Designing a nanobody against a Macrococcus phage head-tail adapter protein

The target is a phage head-tail adapter protein from Macrococcus.

Target sequence: MDKDRATFYKSVSAYDPKQSKTVTQLSEIATYPCMVTGLSNKRQLETFGNLTSADAVIRLINKDITGATHVLINSKKYRVAKISDYQTDQVVYIKEVQSW

Starting nanobody, numbered sequentially along the chain rather than by an antibody scheme: EVQLLESGGGLVQPGGSLRLSCAASGFTIEEYPMSWVRQAPGKGPEWVSGISSGPGTTYYARSVKGRFTISRDNSKNTLYLQMNSLRAEDTAVYYCARSYLIIYSGGYSWSIVYRGQGTLVTVSS

Every structure and every effect on binding described here comes from computation, not from experiment.

1. The first trial applies L101S+I102W to the starting nanobody, which serves as the template, the best design so far. The pair is predicted to weaken binding. Both positions lie in CDR3, where Leu101 forms a backbone-to-backbone hydrogen bond with target Glu28 and Ile102 rests against target Val12, Gln25 and Ser27. The variant cannot be placed reliably on the target, so its contacts are unknown. A small polar residue beside a bulky aromatic one may disturb this stretch of the loop, but their effects cannot be separated. The template is unchanged.

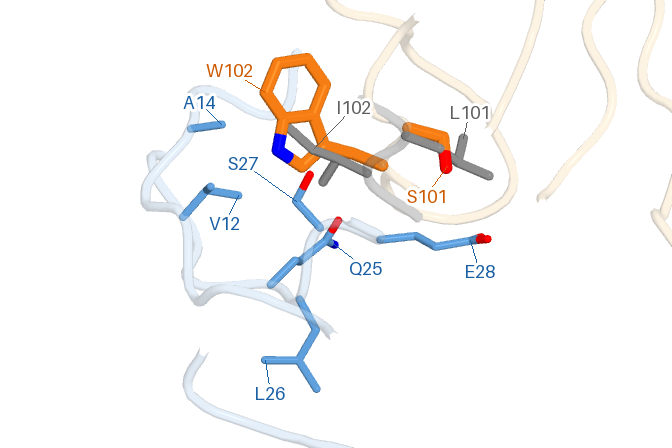
L101S and I102W are shown near target Val12, Gln25, Ser27 and Glu28, with old side chains in gray, new ones in orange and target residues in blue. Dashes in these pictures mark polar contacts in a single prediction; the text follows the consensus of the predictions, so the two can differ.

2. With E31L+Y104F, the modelled interface deteriorates sharply. In the template, Glu31 of CDR1 pairs its backbone with that of target Thr31, lies against target Tyr32 and forms a salt bridge with target Lys63. Tyr104 of CDR3 contacts target Pro17 and Gln25. Leucine removes the charge and phenylalanine removes a hydroxyl, but without a dependable model of the complex, the cause of the loss remains open. Neither substitution is kept.

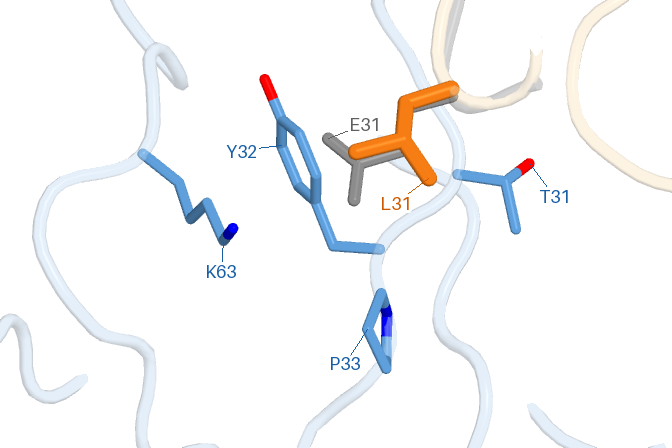
E31L is shown with target Thr31, Tyr32, Pro33 and Lys63.

3. The combination I29L+S52Y+G107P ranks lower than the template. Binder Ile29 in CDR1 and Gly107 in CDR3 have no consistent contact with the target, and Ser52 in CDR2 only grazes target Glu28. No clear binding arrangement emerges for the variant. Residues with so little contact can still matter through loop shape or by leaving room for their neighbours, although the contacts do not explain this result. All three substitutions are dropped.

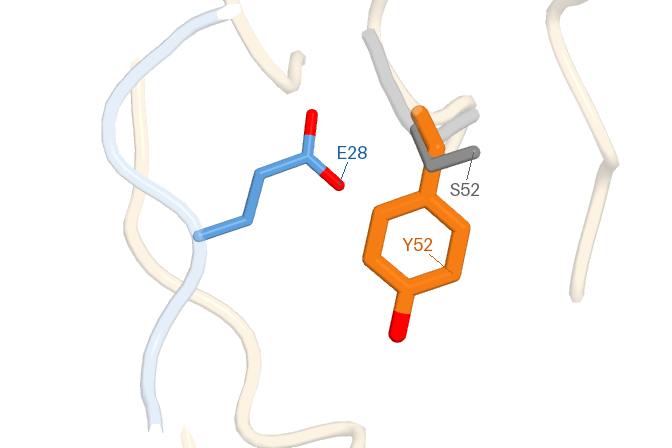
S52Y is shown beside target Glu28.

4. Under E31D+Y100H+Y104N, the modelled interaction gets weaker. Aspartate keeps the charge of binder Glu31 but has less reach toward target Lys63. Histidine offers a smaller, more polar ring than Tyr100 of CDR3, which lies against target Lys10 and Ile29, and asparagine removes the ring that meets target Pro17 and Gln25. The variant's position on the target is uncertain, so the loss cannot be traced to a particular contact. The starting design remains the template.

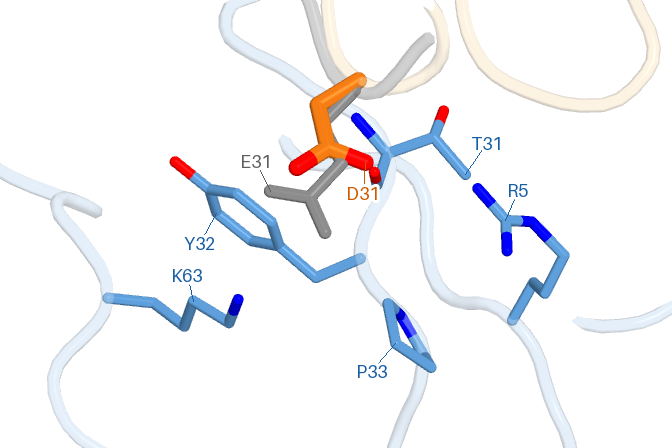
E31D is shown among target Arg5, Thr31, Tyr32, Pro33 and Lys63.

5. Y100W+I102G is predicted to weaken binding. Tryptophan enlarges the binder ring that meets target Lys10 and Ile29, while glycine removes the side chain that contacts target Val12, Gln25 and Ser27. Glycine also makes a backbone more flexible, which could raise the cost of ordering CDR3. This remains conjecture, because the variant yields no trustworthy bound structure. The pair is set aside.

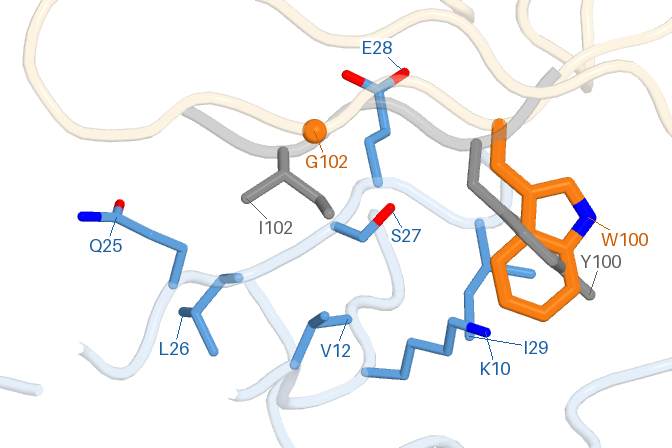
Y100W and I102G are shown with target Lys10, Val12 and the stretch from Gln25 to Ile29.

6. Y104N is made alone, and the modelled interface improves. Binder Tyr104 rests on target Pro17 and Gln25, whereas Asn104 only brushes Gln25, and binder Ile102 also loses its contact with target Val12. In exchange, binder Ile103 gains a backbone-to-backbone hydrogen bond with target Leu26. Removing the ring plausibly lets CDR3 align better with the target strand. The same substitution is part of the lower-ranked set in trial 4, so a group's result need not apply to each member. Y104N enters the template.

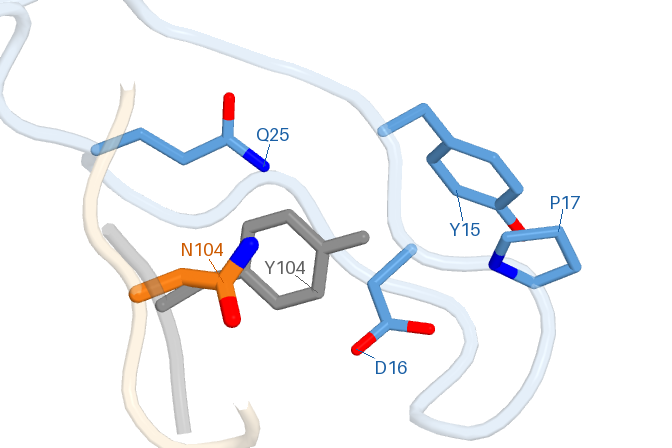
Y104N is shown with target Tyr15, Asp16, Pro17 and Gln25.

7. Adding E31Y+I102P is predicted to strengthen binding. Binder Tyr31 gives up the salt bridge to target Lys63, keeps the backbone bond to target Thr31 and now covers target Pro33 as well as target Tyr32. Aromatic rings generally fit well against proline and other aromatics. Binder Pro102 lightly touches target Leu26 and Ser27, replacing isoleucine's contact with Gln25, and may stiffen the loop. Elsewhere, binder Arg98 gains a salt bridge with target Asp64 and binder Ile103 settles against target Leu26, while binder Ser53 loses its packing with target Ala30 and Thr31 and its bond to the Thr31 backbone. Either substitution could be responsible for the net gain, and both are carried forward.

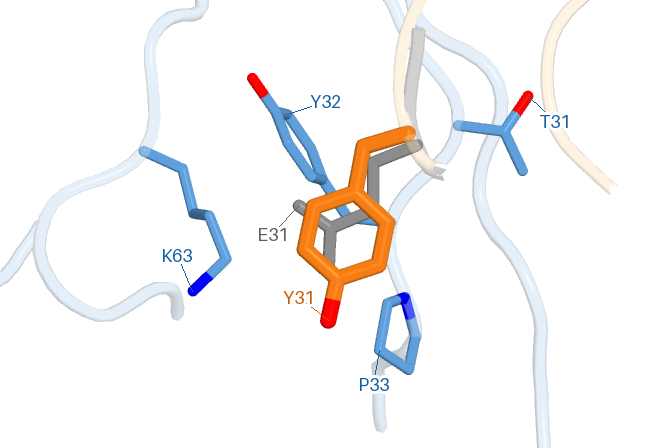
E31Y is shown with target Thr31, Tyr32, Pro33 and Lys63.

8. Y31E+S52R+P102I restores two starting residues and places an arginine in CDR2, and the design ranks lower. Binder Glu31 recovers its salt bridge with target Lys63, Arg52 forms one with target Glu28, and binder Glu30 pairs with target Arg5. Binder Ser53 also regains contact with target Ala30 and the Thr31 backbone. However, position 31 no longer covers target Pro33, binder Tyr100 leaves target Lys10, and binder Ile103 stops packing against target Leu26. The added charge pairs apparently do not make up for the lost packing, perhaps because exposed charges are already well solvated by water. The template from trial 7 stands.

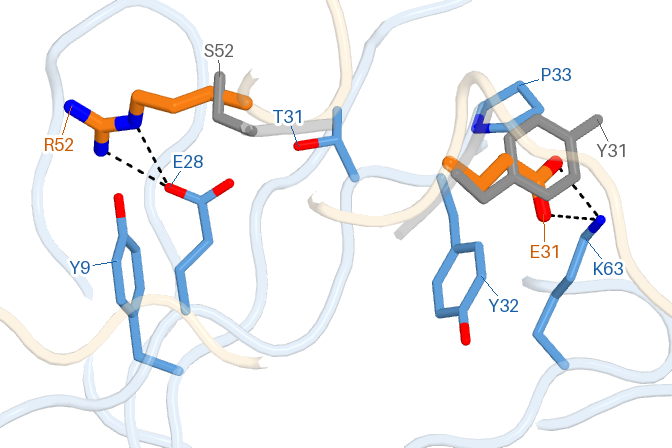
Y31E and S52R are shown with target Tyr9, Glu28, Thr31, Tyr32, Pro33 and Lys63.

9. With Y31F+Y32L+P102L, the modelled interaction gets much weaker. Binder Phe31 retains the contacts of tyrosine and adds target Lys63, and Leu102 sits against target Ser27. The larger local change is at binder Tyr32 in CDR1, which lies against target Ala30 and hydrogen-bonds to and packs with the target's own Tyr32. Leucine there only skims target Ile29 and Ala30. The salt bridge from binder Arg98 to target Asp64 and the contact of binder Tyr100 with target Lys10 also disappear, although binder Ser53 recovers contacts. Loss of the tyrosine at position 32 is a likely contributor, but this trial does not isolate it. Nothing is retained.

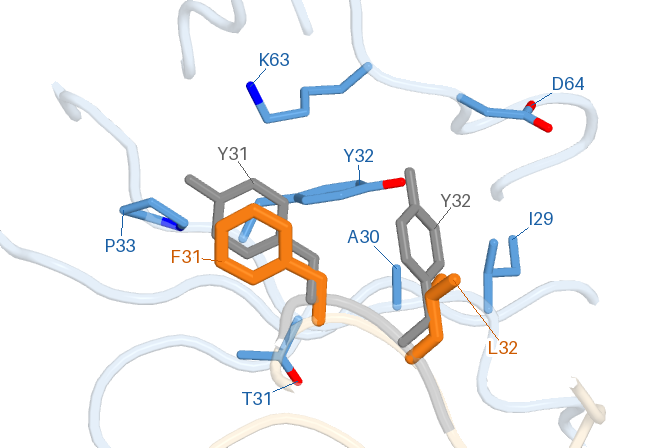
Y31F and Y32L are shown with target Ile29 through Pro33, Lys63 and Asp64.

10. Y32W+S52N ranks far lower than the template. Tryptophan keeps binder position 32 aromatic, but it is larger than tyrosine and lacks the hydroxyl, so it may fit poorly against target Ala30 and Tyr32. Asparagine replaces a serine that makes only glancing contact with target Glu28. The modelling does not settle on a bound arrangement, leaving the share of each substitution unknown. Both are discarded.

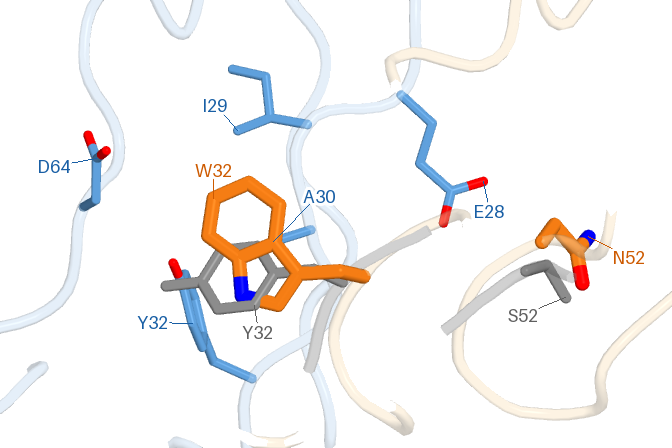
Y32W and S52N are shown with target Glu28, Ile29, Ala30, Tyr32 and Asp64.

11. The single substitution Y32S is predicted to weaken binding greatly. Binder Ser32 makes no lasting contact with the target, so the packing against target Ala30 and Tyr32 and the hydrogen bond to the latter are gone. New contacts appear elsewhere: binder Pro33 meets target Ile29, binder Arg98 bonds to that residue's backbone, and binder Tyr100 bonds to target Asp64. They do not compensate. Serine has a hydroxyl but little reach, and together with the leucine and tryptophan variants, this suggests that the site favors tyrosine's particular combination of ring size and polar tip. The template keeps Tyr32.

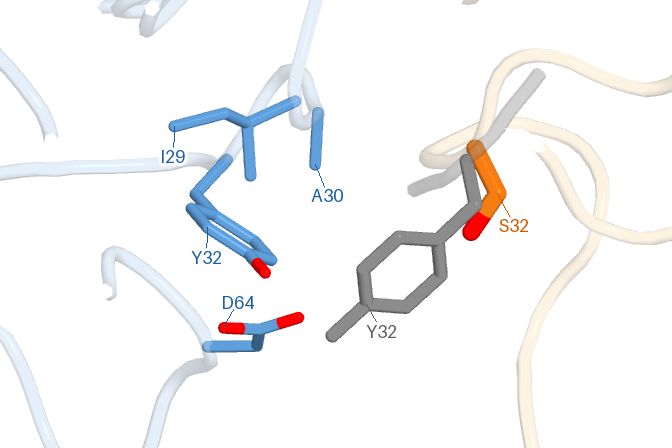
Y32S is shown with target Ile29, Ala30, Tyr32 and Asp64.

12. After P33H+Y100D+I103L, the modelled interface deteriorates severely. In the template, Pro33 of CDR1 rests against target Glu28, and binder Tyr100 lies on target Lys10 and Ile29. Binder Ile103 contacts target Tyr9 and Leu26 while bonding to the Leu26 backbone. Aspartate might seem a good partner for lysine, but it cannot supply a ring's broad nonpolar surface, and histidine removes proline's backbone constraint. These are only possible causes, since the variant has no reliable placement. The template stays as it is.

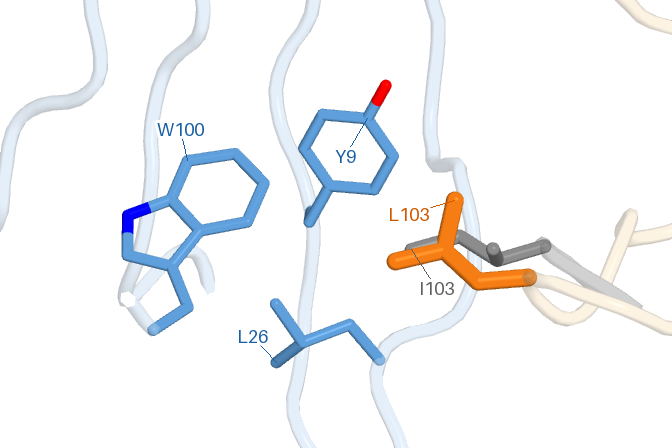
I103L is shown with target Tyr9, Leu26 and Trp100.

13. P33L+Y100W+I103L alters the same positions and ranks far lower. Binder Leu103 preserves the contacts of isoleucine, and binder Trp100 keeps target Lys10 and Ile29 while adding Glu28. Binder Ser53 and Pro102 gain contacts with target Thr31 and Gln25, respectively. Yet binder Leu33 hardly reaches target Glu28, and binder Leu101 loses its backbone hydrogen bond to that residue. One reading is that larger side chains around Glu28 disturb the backbone pairing, at a cost that extra contacts do not repay. None of the substitutions is adopted.

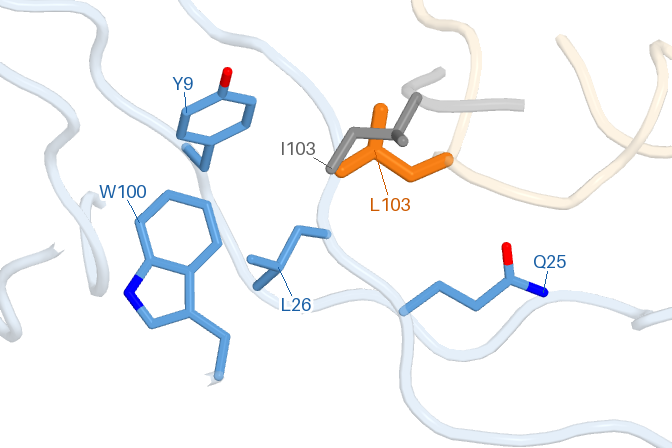
I103L is shown with target Tyr9, Gln25, Leu26 and Trp100.

14. With P33K alone, the modelled interaction gets far weaker. Binder Pro33 lies against target Glu28, so a lysine could in principle form a salt bridge there, but no convincing complex is obtained. Histidine, leucine and lysine at this position all occur in designs with large losses, and here the substitution is isolated. The likely inference is that proline's compact shape or its restraint of CDR1 matters more than a complementary charge. Pro33 stays in the template.

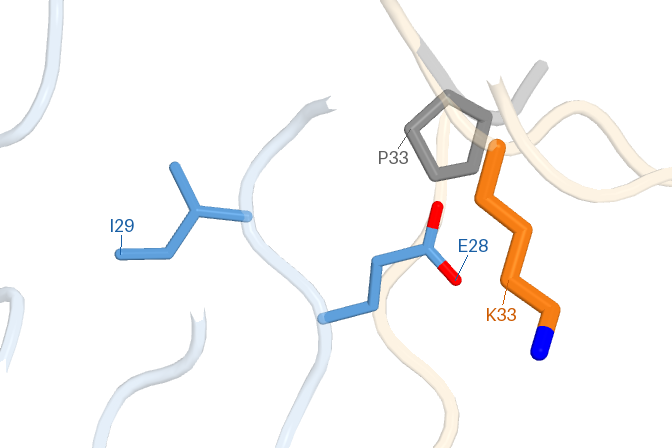
P33K is shown beside target Glu28 and Ile29.

15. Y31W+G107P+S111E is predicted to strengthen binding. Binder Trp31 keeps the backbone bond to target Thr31 and the packing with target Tyr32 and Pro33, and its larger ring extends to target Lys63. In CDR3, Glu111 forms a salt bridge with target Lys10, where serine had no stable contact. Binder Pro107, like the glycine before it, has no regular partner on the target, so any effect probably comes through loop shape. Binder Pro33 also gains contact with target Ile29, and binder Tyr100 hydrogen-bonds to target Asp64. Unlike in trial 8, a charge pair is added with the packing intact. No substitution can be credited alone, and all three join the template.

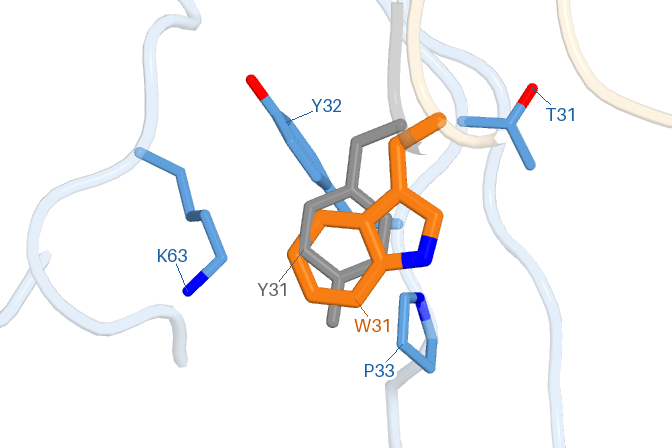
Y31W is shown with target Thr31, Tyr32, Pro33 and Lys63.

16. I103W ranks lower than the template. Binder Trp103 retains isoleucine's contacts with target Tyr9 and Leu26, including the backbone hydrogen bond, and also reaches target Leu72 and Trp100. The contacts alone do not account for the decline. The large ring may carry a cost in fit, and touching more residues evidently does not ensure a better prediction. Ile103 is kept.

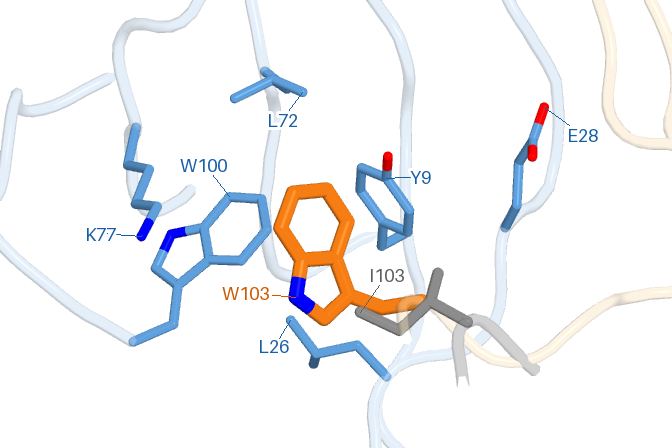
I103W is shown with target Tyr9, Leu26, Glu28, Leu72, Lys77 and Trp100.

The best design overall is the template from trial 15, which carries E31W+I102P+Y104N+G107P+S111E relative to the starting nanobody. It ranks far higher than the start, and its interface is predicted with confidence.

Final sequence: EVQLLESGGGLVQPGGSLRLSCAASGFTIEWYPMSWVRQAPGKGPEWVSGISSGPGTTYYARSVKGRFTISRDNSKNTLYLQMNSLRAEDTAVYYCARSYLPINSGPYSWEIVYRGQGTLVTVSS

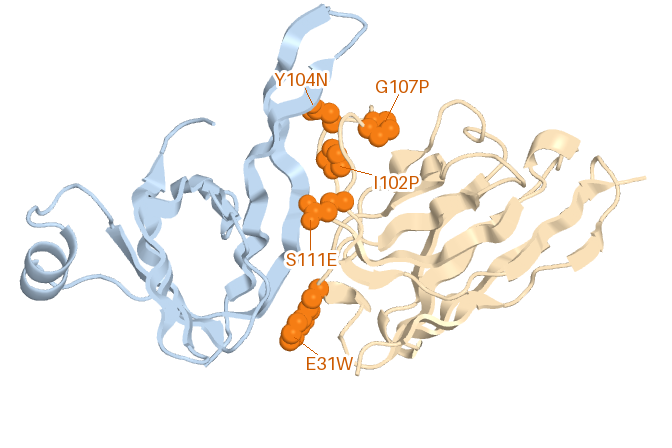
The whole final complex is shown with the target in pale blue, the binder in pale orange and the side chains that differ from the start as orange spheres.

The predictions favor a binder that follows the target's strand residues from Gln25 to Pro33 with backbone hydrogen bonds: binder Ile103 to target Leu26, Leu101 to target Glu28, and Trp31 to target Thr31. In CDR1, they favor a large aromatic residue at position 31 over target Tyr32, Pro33 and Lys63, a tyrosine at 32 against target Ala30 and Tyr32, and a proline at 33 against target Glu28 and Ile29. In CDR2, the small polar Ser53, which is never varied, supplies hydrogen bonds to target Glu28 and Thr31.

In CDR3, the preferred design places Tyr100 against target Lys10, Ile29 and Asp64, a medium-sized hydrophobic side chain at 103 against target Tyr9 and Leu26, and Tyr108 against target Gln25. Asparagine is favored over tyrosine at 104. Binder Arg98 and Glu111 complement the charges of target Asp64 and Lys10, and prolines at 102 and 107 are accommodated, though their separate value is untested. The predictions argue against replacing binder Tyr32 or Pro33, enlarging position 103 to tryptophan, disturbing the backbone pairing, or gaining salt bridges at the expense of close packing.